# Reshaping a minibinder against the VWFA domain of mouse von Willebrand factor A domain-containing protein 5B1

Target domain: EFIFLIDRSNSMSKTNIQCIKEAMLVALKSLMPACFFNIIGFGSTFKAVFASSRIYNEENLTMACDCIQRMQADMGGTNMLSPLKWVLRQPLRRGHPRLLFLITDGSVNNTGKVLELVRNHASSTRCYSFGIGPTVCYRLVKGLASVSKGSAEFLMEGERLQPKMVKSLKKAMAPVLSDV

Starting binder: GEETLRRIKRMVKRVQRAARRGDVRRAKRLYRKFEKVAKKNAGDDEDIQYTYPMTRRMVRRAVRAHQ

The two are predicted to dock like this:
């Protein structure tokens, strides 16, 4: 199960939003048949493309790609705890580990609570985190990966996200990545 | 600790705003103010150790684009 959590806070530049759109369109087209996926945009609140993760097929891909194309940085501040709780409270898909791909340029005031939430689900959930820009919270982005045995990447503003995200996606789909 | 990091991030946002506008002279001036504070406080703070070189690269990129 592939869950993409995208920071749409007002601080996210138009350049960064375009980099995210580029990476997301390629990532979605790179998913395996018969996997489950969802996309959650967050800021002060959050919006999910689907009410629950959907089977990867042409119809659901088309709907998701349309939502990605319309995405803007228009969701206010940065509330990471609420969308993570919402995702992690949903039942796991039997035989499908939950893989989170989280992209943010911001900080939260509850880093400890966010890390503890993800740590408590680390047996079934792995987080691949991407921090953008000079003011992103390093401890948060690195910590999300560390507590869940995922990976963290850091980018300059305007740096292409796609190569790093595709690399992390390929690692997440390979059995060897479960051992790192 | 946290108050100092918030001050540093506010300074970085001012540098970033100037760099985005292409105001290289202002970005350099604001960067020098930021650098003094960041160097003093970078010792054992991972967030400052991350923010400092990232901000320097941002300003250097803006300077190169102006040339």
């Amino acid at each position: 199960e592939f869950i993409f959590l995208i920071d749409r806070s007002n601080s996210m530049s138009k350049t960064n939003i375009q980099c995210i759109k580029e990476a997301m369109l390629v990532a979605l087209k790179s998913l395996m048949p018969a996997c489950f996926f969802n996309i959650i945009g967050f800021g002060s609140t959050f919006k999910a493309v689907f009410a629950s993760s959907r089977i990867y097929n042409e119809e659901n891909l088309t709907m998701a790609c349309d939502c990605i194309q319309r995405m803007q940085a228009d969701m206010g501040g940065t509330n990471m705890l609420s969308p993570l709780k919402w995702v992690l409270r949903q039942p796991l898909r039997r035989g499908h580990p939950r893989l989170l791909f989280l992209i943010t340029d911001g900080s939260v005031n509850n880093t400890g609570k966010v890390l503890e939430l993800v740590r408590n689900h680390a047996s079934s959930t792995r987080c691949y985190s991407f921090g953008i820009g000079p003011t992103v919270c390093y401890r948060l982005v690195k910590g999300l990966a560390s507590v869940s045995k995922g990976s963290a990447e850091f980018l300059m503003e305007g740096e292409r996200l796609q190569p790093k995200m595709v690399k992390s996606l390929k690692k997440a789909m390979a059995p060897v990545l479960s051992d790192v | 600790g946290e108050e100092t990091l918030r001050r540093i991030k506010r300074m970085v946002k001012r540098v970033q705003r100037a760099a985005r506008r292409g105001d290289v002279r202002r970005a350099k001036r604001l960067y020098r103010k930021f650098e003094k504070v960041a160097k003093k406080n970078a010792g054992d703070d991972e967030d400052i150790q991350y923010t400092y070189p990232m901000t320097r690269r941002m300003v250097r990129r803006a300077v190169r684009a102006h040339q």

The site centers on a target loop running from Gly133 to Cys137, flanked by helical Tyr138 and Arg139 and by the stretch from Phe154 to Glu157. The 67-residue binder meets it with helices 1 and 3. Binder Tyr50 lies against target Pro134, Val136, Tyr138 and Phe154 and hydrogen-bonds to the Gly133 backbone.

Every structure and outcome here comes from computation, not from measurement. Each mutant is built from and compared with the incumbent, the best design so far.

## V12N/R20Y

In helix 1, Val12 rests on target Pro134 and Thr135, and Arg20 forms a salt bridge with target Glu157. The mutant ranks far worse and cannot be placed reliably. Tyrosine cannot supply the charge pair, and asparagine brings a polar amide to a largely nonpolar contact, so either could be responsible.

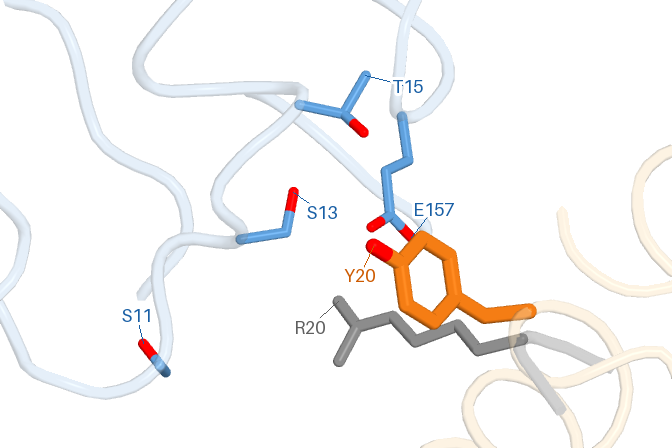
R20Y laid onto the earlier pose near target Ser11, Ser13 and Glu157, with the old side chain gray, the new one orange and target residues blue. Each close-up shows one of several predicted models, with close polar atoms joined by dashes; some don't hold up in repeat predictions, and the text doesn't count them.

## E46M/T51S/R61F

In helix 3, Glu46 leans on target Tyr138, Thr51 hydrogen-bonds to the Pro134 backbone, and Arg61 touches Met156 while bonding to the Glu157 backbone. Predicted affinity falls sharply, leaving no dependable pose. Serine keeps a hydroxyl, but phenylalanine cannot donate arginine's hydrogen bond, one plausible cost among several.

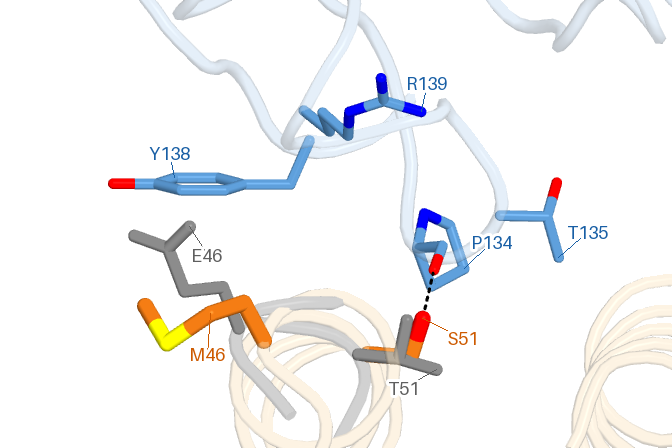
E46M and T51S with target Pro134, Thr135, Tyr138 and Arg139.

## E46R/M54N/T55E

Glu46 borders target Tyr138, Met54 spans target Pro134 and Met156, and Thr55 just grazes Pro134. This mutant is much less likely to bind, by the model, and its position is uncertain. Asparagine and glutamate probably suit that greasy patch poorly, while Arg46 may be repelled by target Arg139.

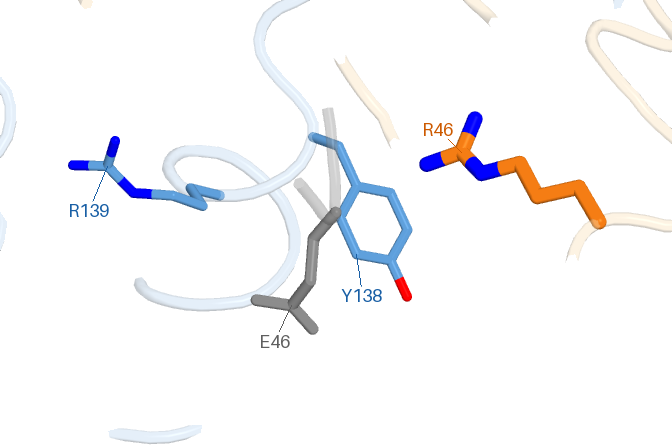
E46R laid onto the earlier pose beside target Tyr138 and Arg139.

## R20S/E46D/M58R

Arg20 pairs with target Glu157, Glu46 contacts Tyr138, and Met58 brushes Pro134 and Met156. The modelled interface deteriorates badly, with no clear binding mode. Serine gives up the salt bridge, aspartate shortens the reach toward Tyr138, and arginine puts charge beside nonpolar residues. Their effects cannot be separated.

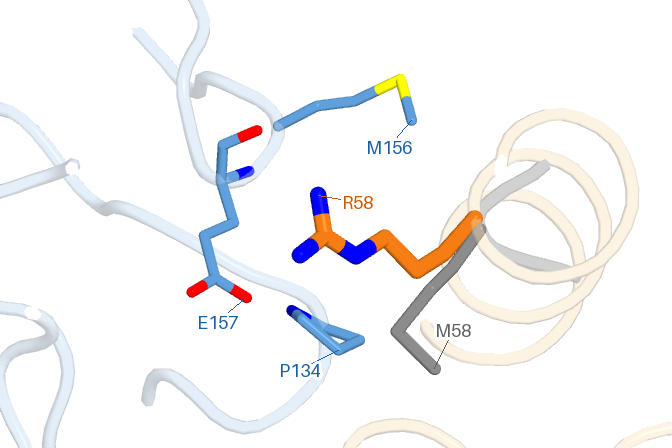
M58R laid onto the earlier pose near target Pro134, Met156 and Glu157.

## V12A/D47E/A62L

Val12 sits on target Pro134 and Thr135, Asp47 hydrogen-bonds to the Tyr138 backbone, and Ala62 has no lasting target contact. The modelled interface improves, and this mutant becomes the incumbent.

Glu47 lies against target Cys137 and Tyr138 and bonds to the backbones of both Tyr138 and Arg139. Its extra methylene plausibly brings the carboxylate within better reach of the backbone amides there. Ala12 only skims Thr135, and Leu62 stays off the target.

Elsewhere, binder Lys9 shifts its backbone hydrogen bond from target Thr135 to Val136, binder Lys13 meets Thr135, and binder Arg20 gains a bond to the Ser11 backbone. The smaller Ala12 may let helix 1 resettle, so Glu47 cannot take sole credit.

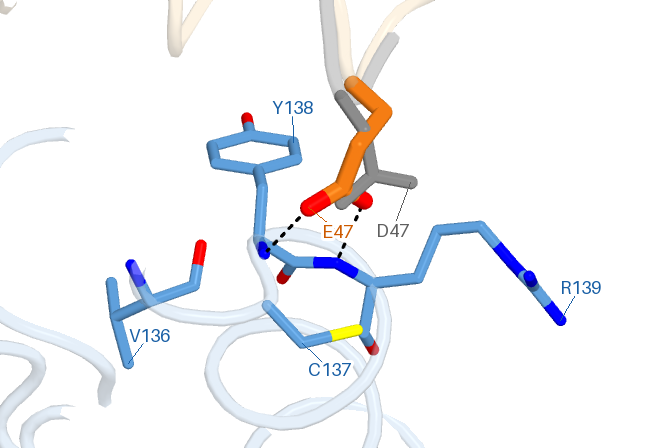
D47E with target Val136, Cys137, Tyr138 and Arg139.

## Q16Y/E46Y

Gln16 touches and hydrogen-bonds to target Glu157, while Glu46 adjoins target Tyr138. The pair is predicted to weaken binding greatly. Both tyrosines keep those contacts, but binder Arg20 loses its salt bridge with Glu157. The ring at 16, one helical turn away, may crowd that pairing, although Tyr46 could also contribute.

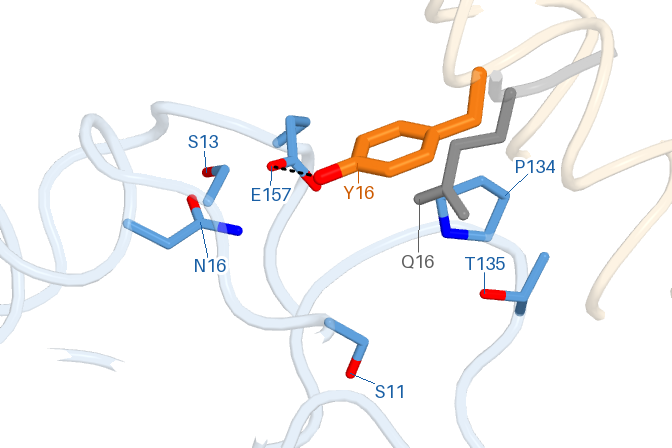
Q16Y with target residues including Ser11, Ser13, Thr135 and Glu157.

## E47M/R57F

Glu47 holds the backbone of target Tyr138 and Arg139, and Arg57 lies along target Met156. The mutant ranks far below the incumbent and finds no trustworthy placement. Methionine has similar length but no carboxylate, which probably costs the backbone bonds. The part played by Phe57 is unresolved.

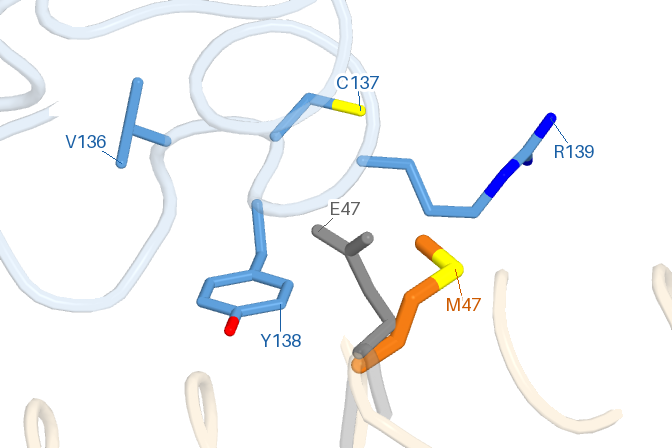
E47M laid onto the earlier pose beside target Cys137, Tyr138 and Arg139.

## V15I/Q16L

Val15 makes no regular contact with the target, whereas Gln16 touches and hydrogen-bonds to target Glu157. Predicted affinity rises, and both replacements join the incumbent.

Leu16 still rests against Glu157 without the hydrogen bond, so that bond appears dispensable. Leucine may cover the glutamate's aliphatic stem while leaving more room for binder Arg20 than tyrosine does. Ile15 remains off the target but could help the helices fit together.

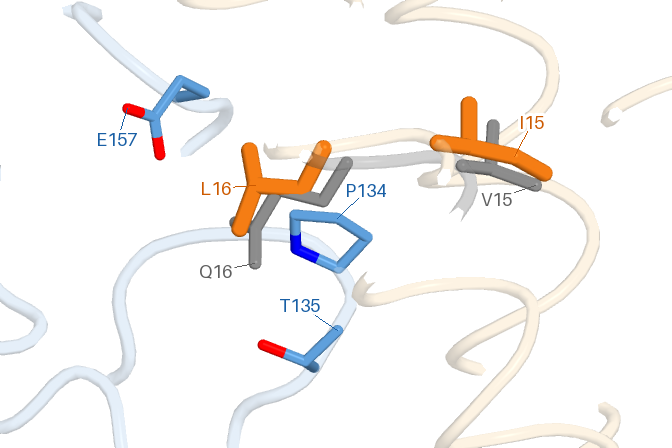
Q16L and V15I with target Pro134, Thr135 and Glu157.

## I8V/A19D

Neither Ile8 nor Ala19, both in helix 1, consistently touches the target. The ranking is about the same, so the incumbent stays. Val8 remains out of contact, and Asp19 grazes target Glu157, perhaps too lightly for the like charges to matter.

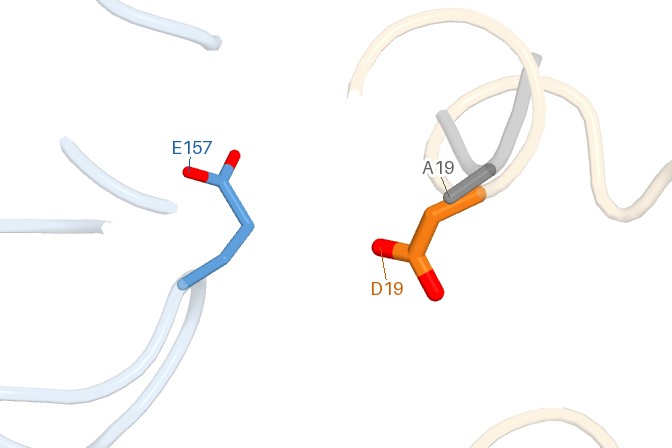
A19D beside target Glu157.

## A19D/K33R

Ala19 and the helix 2 residue Lys33 both lack stable target contacts. Predicted affinity holds roughly steady, and neither replacement is kept. Asp19 again brushes target Glu157, while Arg33 preserves a positive charge away from the interface.

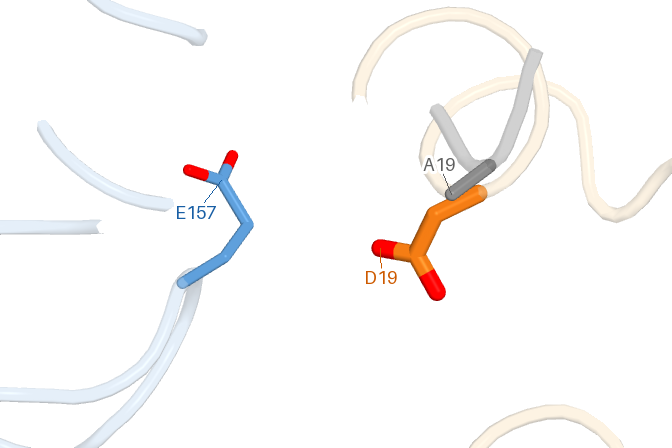
A19D with target Glu157.

## E47I/T55L

Glu47 bonds to the backbone of target Tyr138 and Arg139, while Thr55 lies at the fringe of Pro134. Binding is predicted to weaken severely, and the pose becomes unreliable. Isoleucine's side chain cannot accept hydrogen bonds, a likely cost, though the larger Leu55 might also crowd the loop.

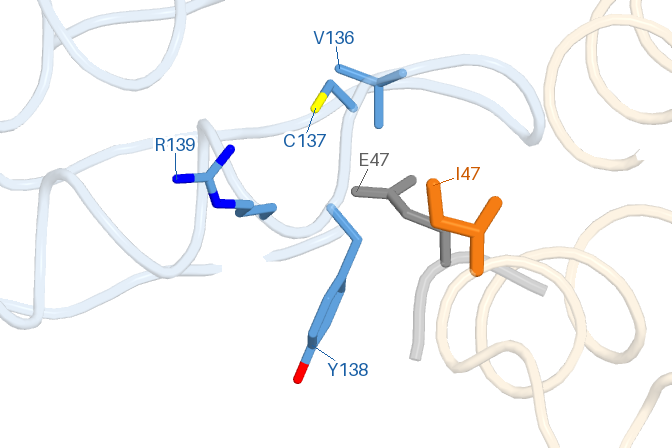
E47I laid onto the earlier pose near target Cys137, Tyr138 and Arg139.

## R20A/E47M/R61Q

Arg20 engages target Ser11, Ser13 and Glu157. Glu47 grips the Cys137 to Arg139 segment, and Arg61 contacts Met156 and the Glu157 backbone. The mutant is far less likely to bind, by the model, which settles on no firm arrangement. Removing charged contacts from both helices at once probably leaves too little to orient the binder.

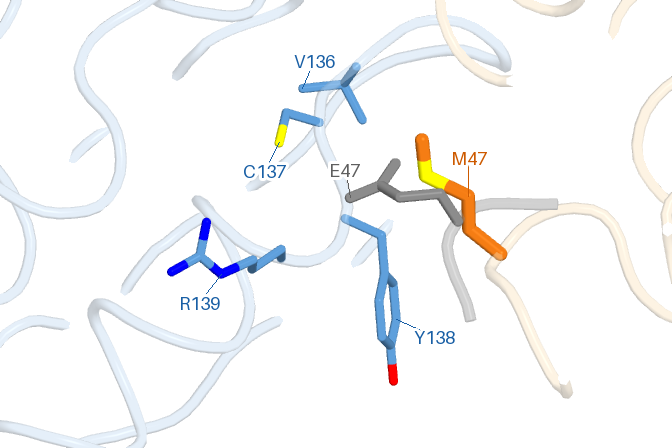
E47M laid onto the earlier pose with target Val136 through Arg139.

## R17N/A19D/Y52L

Arg17 and Ala19 in helix 1 and Tyr52 in helix 3 have no persistent target partners. The modelled interface is essentially unchanged, and the incumbent stands. Asn17 and Leu52 stay clear, and Asp19 only skims target Glu157. Even substantial changes in chemistry seem tolerable at these positions.

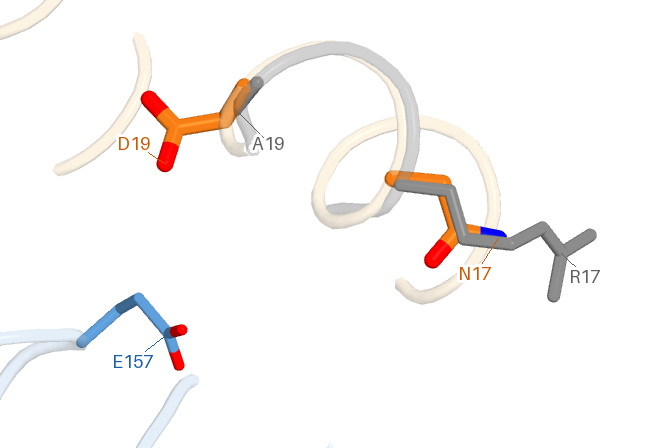
A19D and R17N with target Glu157.

## E46R/E47L/R57N

Glu46 and Glu47 both meet target Tyr138, with Glu47 also bonding to the Arg139 backbone, and Arg57 touches Met156. Predicted affinity drops steeply, and no convincing pose emerges. Two acids near target Arg139 give way to a positive charge and a hydrocarbon, probably a poor match. The shorter Asn57 may also fail to reach Met156.

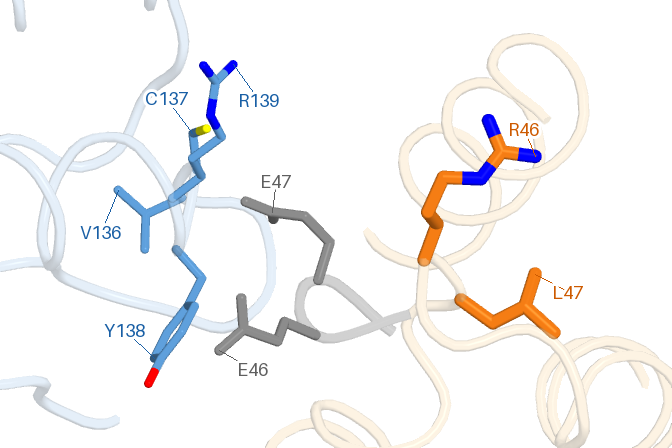
E47L and E46R laid onto the earlier pose near target Cys137, Tyr138 and Arg139.

## A19D/K40A

Ala19 and Lys40, the latter in helix 2, sit outside the regular contacts. The mutant ranks about level with the incumbent and is not adopted. Asp19 makes the same glancing contact with target Glu157, and Ala40 makes none, suggesting that the lysine's charge contributes little.

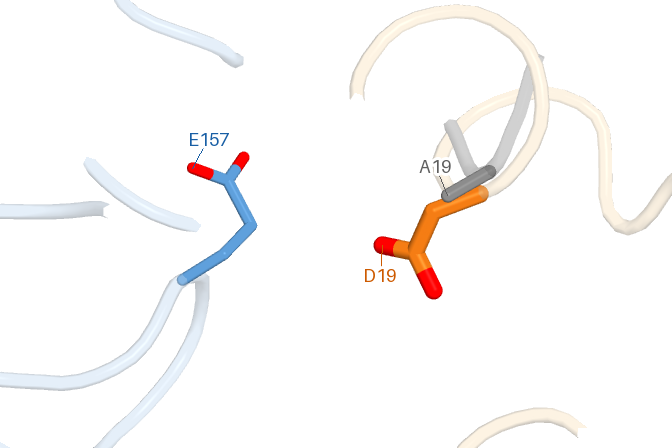
A19D next to target Glu157.

## A12Y/E47F/M54V

Ala12 lightly touches target Thr135, Glu47 bonds to the Tyr138 and Arg139 backbone, and Met54 covers Pro134 and Met156. The modelled interface deteriorates drastically, and the placement is doubtful. Tyrosine may overfill the space by the loop, phenylalanine lacks the carboxylate, and valine may be too short to span the patch.

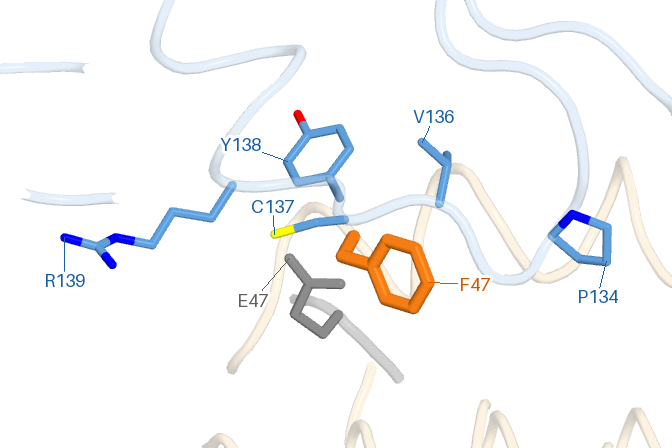
E47F with target Pro134, Cys137, Tyr138 and Arg139.

## The resulting design

The best design carries V12A/V15I/Q16L/D47E/A62L. It ranks far better than the start, and its interface is predicted with confidence.

Final binder: GEETLRRIKRMAKRILRAARRGDVRRAKRLYRKFEKVAKKNAGDDEEIQYTYPMTRRMVRRLVRAHQ

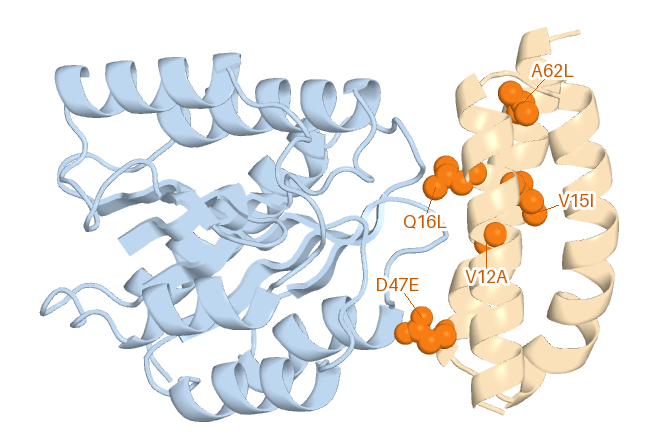
The final complex, with the target pale blue, the binder pale orange and side chains that differ from the start as orange spheres.

## What this target wants

The predictions favor glutamate at binder position 47, bonding to the backbone of target Tyr138 and Arg139, with Glu46 beside it. Every mutant with a hydrophobic residue at 47, or any change at 46, ranks far worse, though always alongside other replacements.

The favored design covers target Pro134 and Met156 with aromatic and long nonpolar side chains: binder Tyr50, Met54 and Met58, edged by Arg57 and Arg61. Binder Lys9, Tyr50, Thr51 and Arg61 supply hydrogen bonds to the target backbone. Lys9 and Tyr50 are never replaced, so the case for them rests on contacts alone.

On helix 1, the predictions favor Arg20 pairing with target Glu157, leucine at 16 and a small residue at 12. Binder positions 8, 17, 19, 33, 40 and 52 tolerate the replacements tried, without gain. They weigh against combinations that remove the Arg20 salt bridge or the Glu47 carboxylate, put aromatic bulk at 12 or 16, or bring short polar or charged side chains to positions 54, 55 and 58.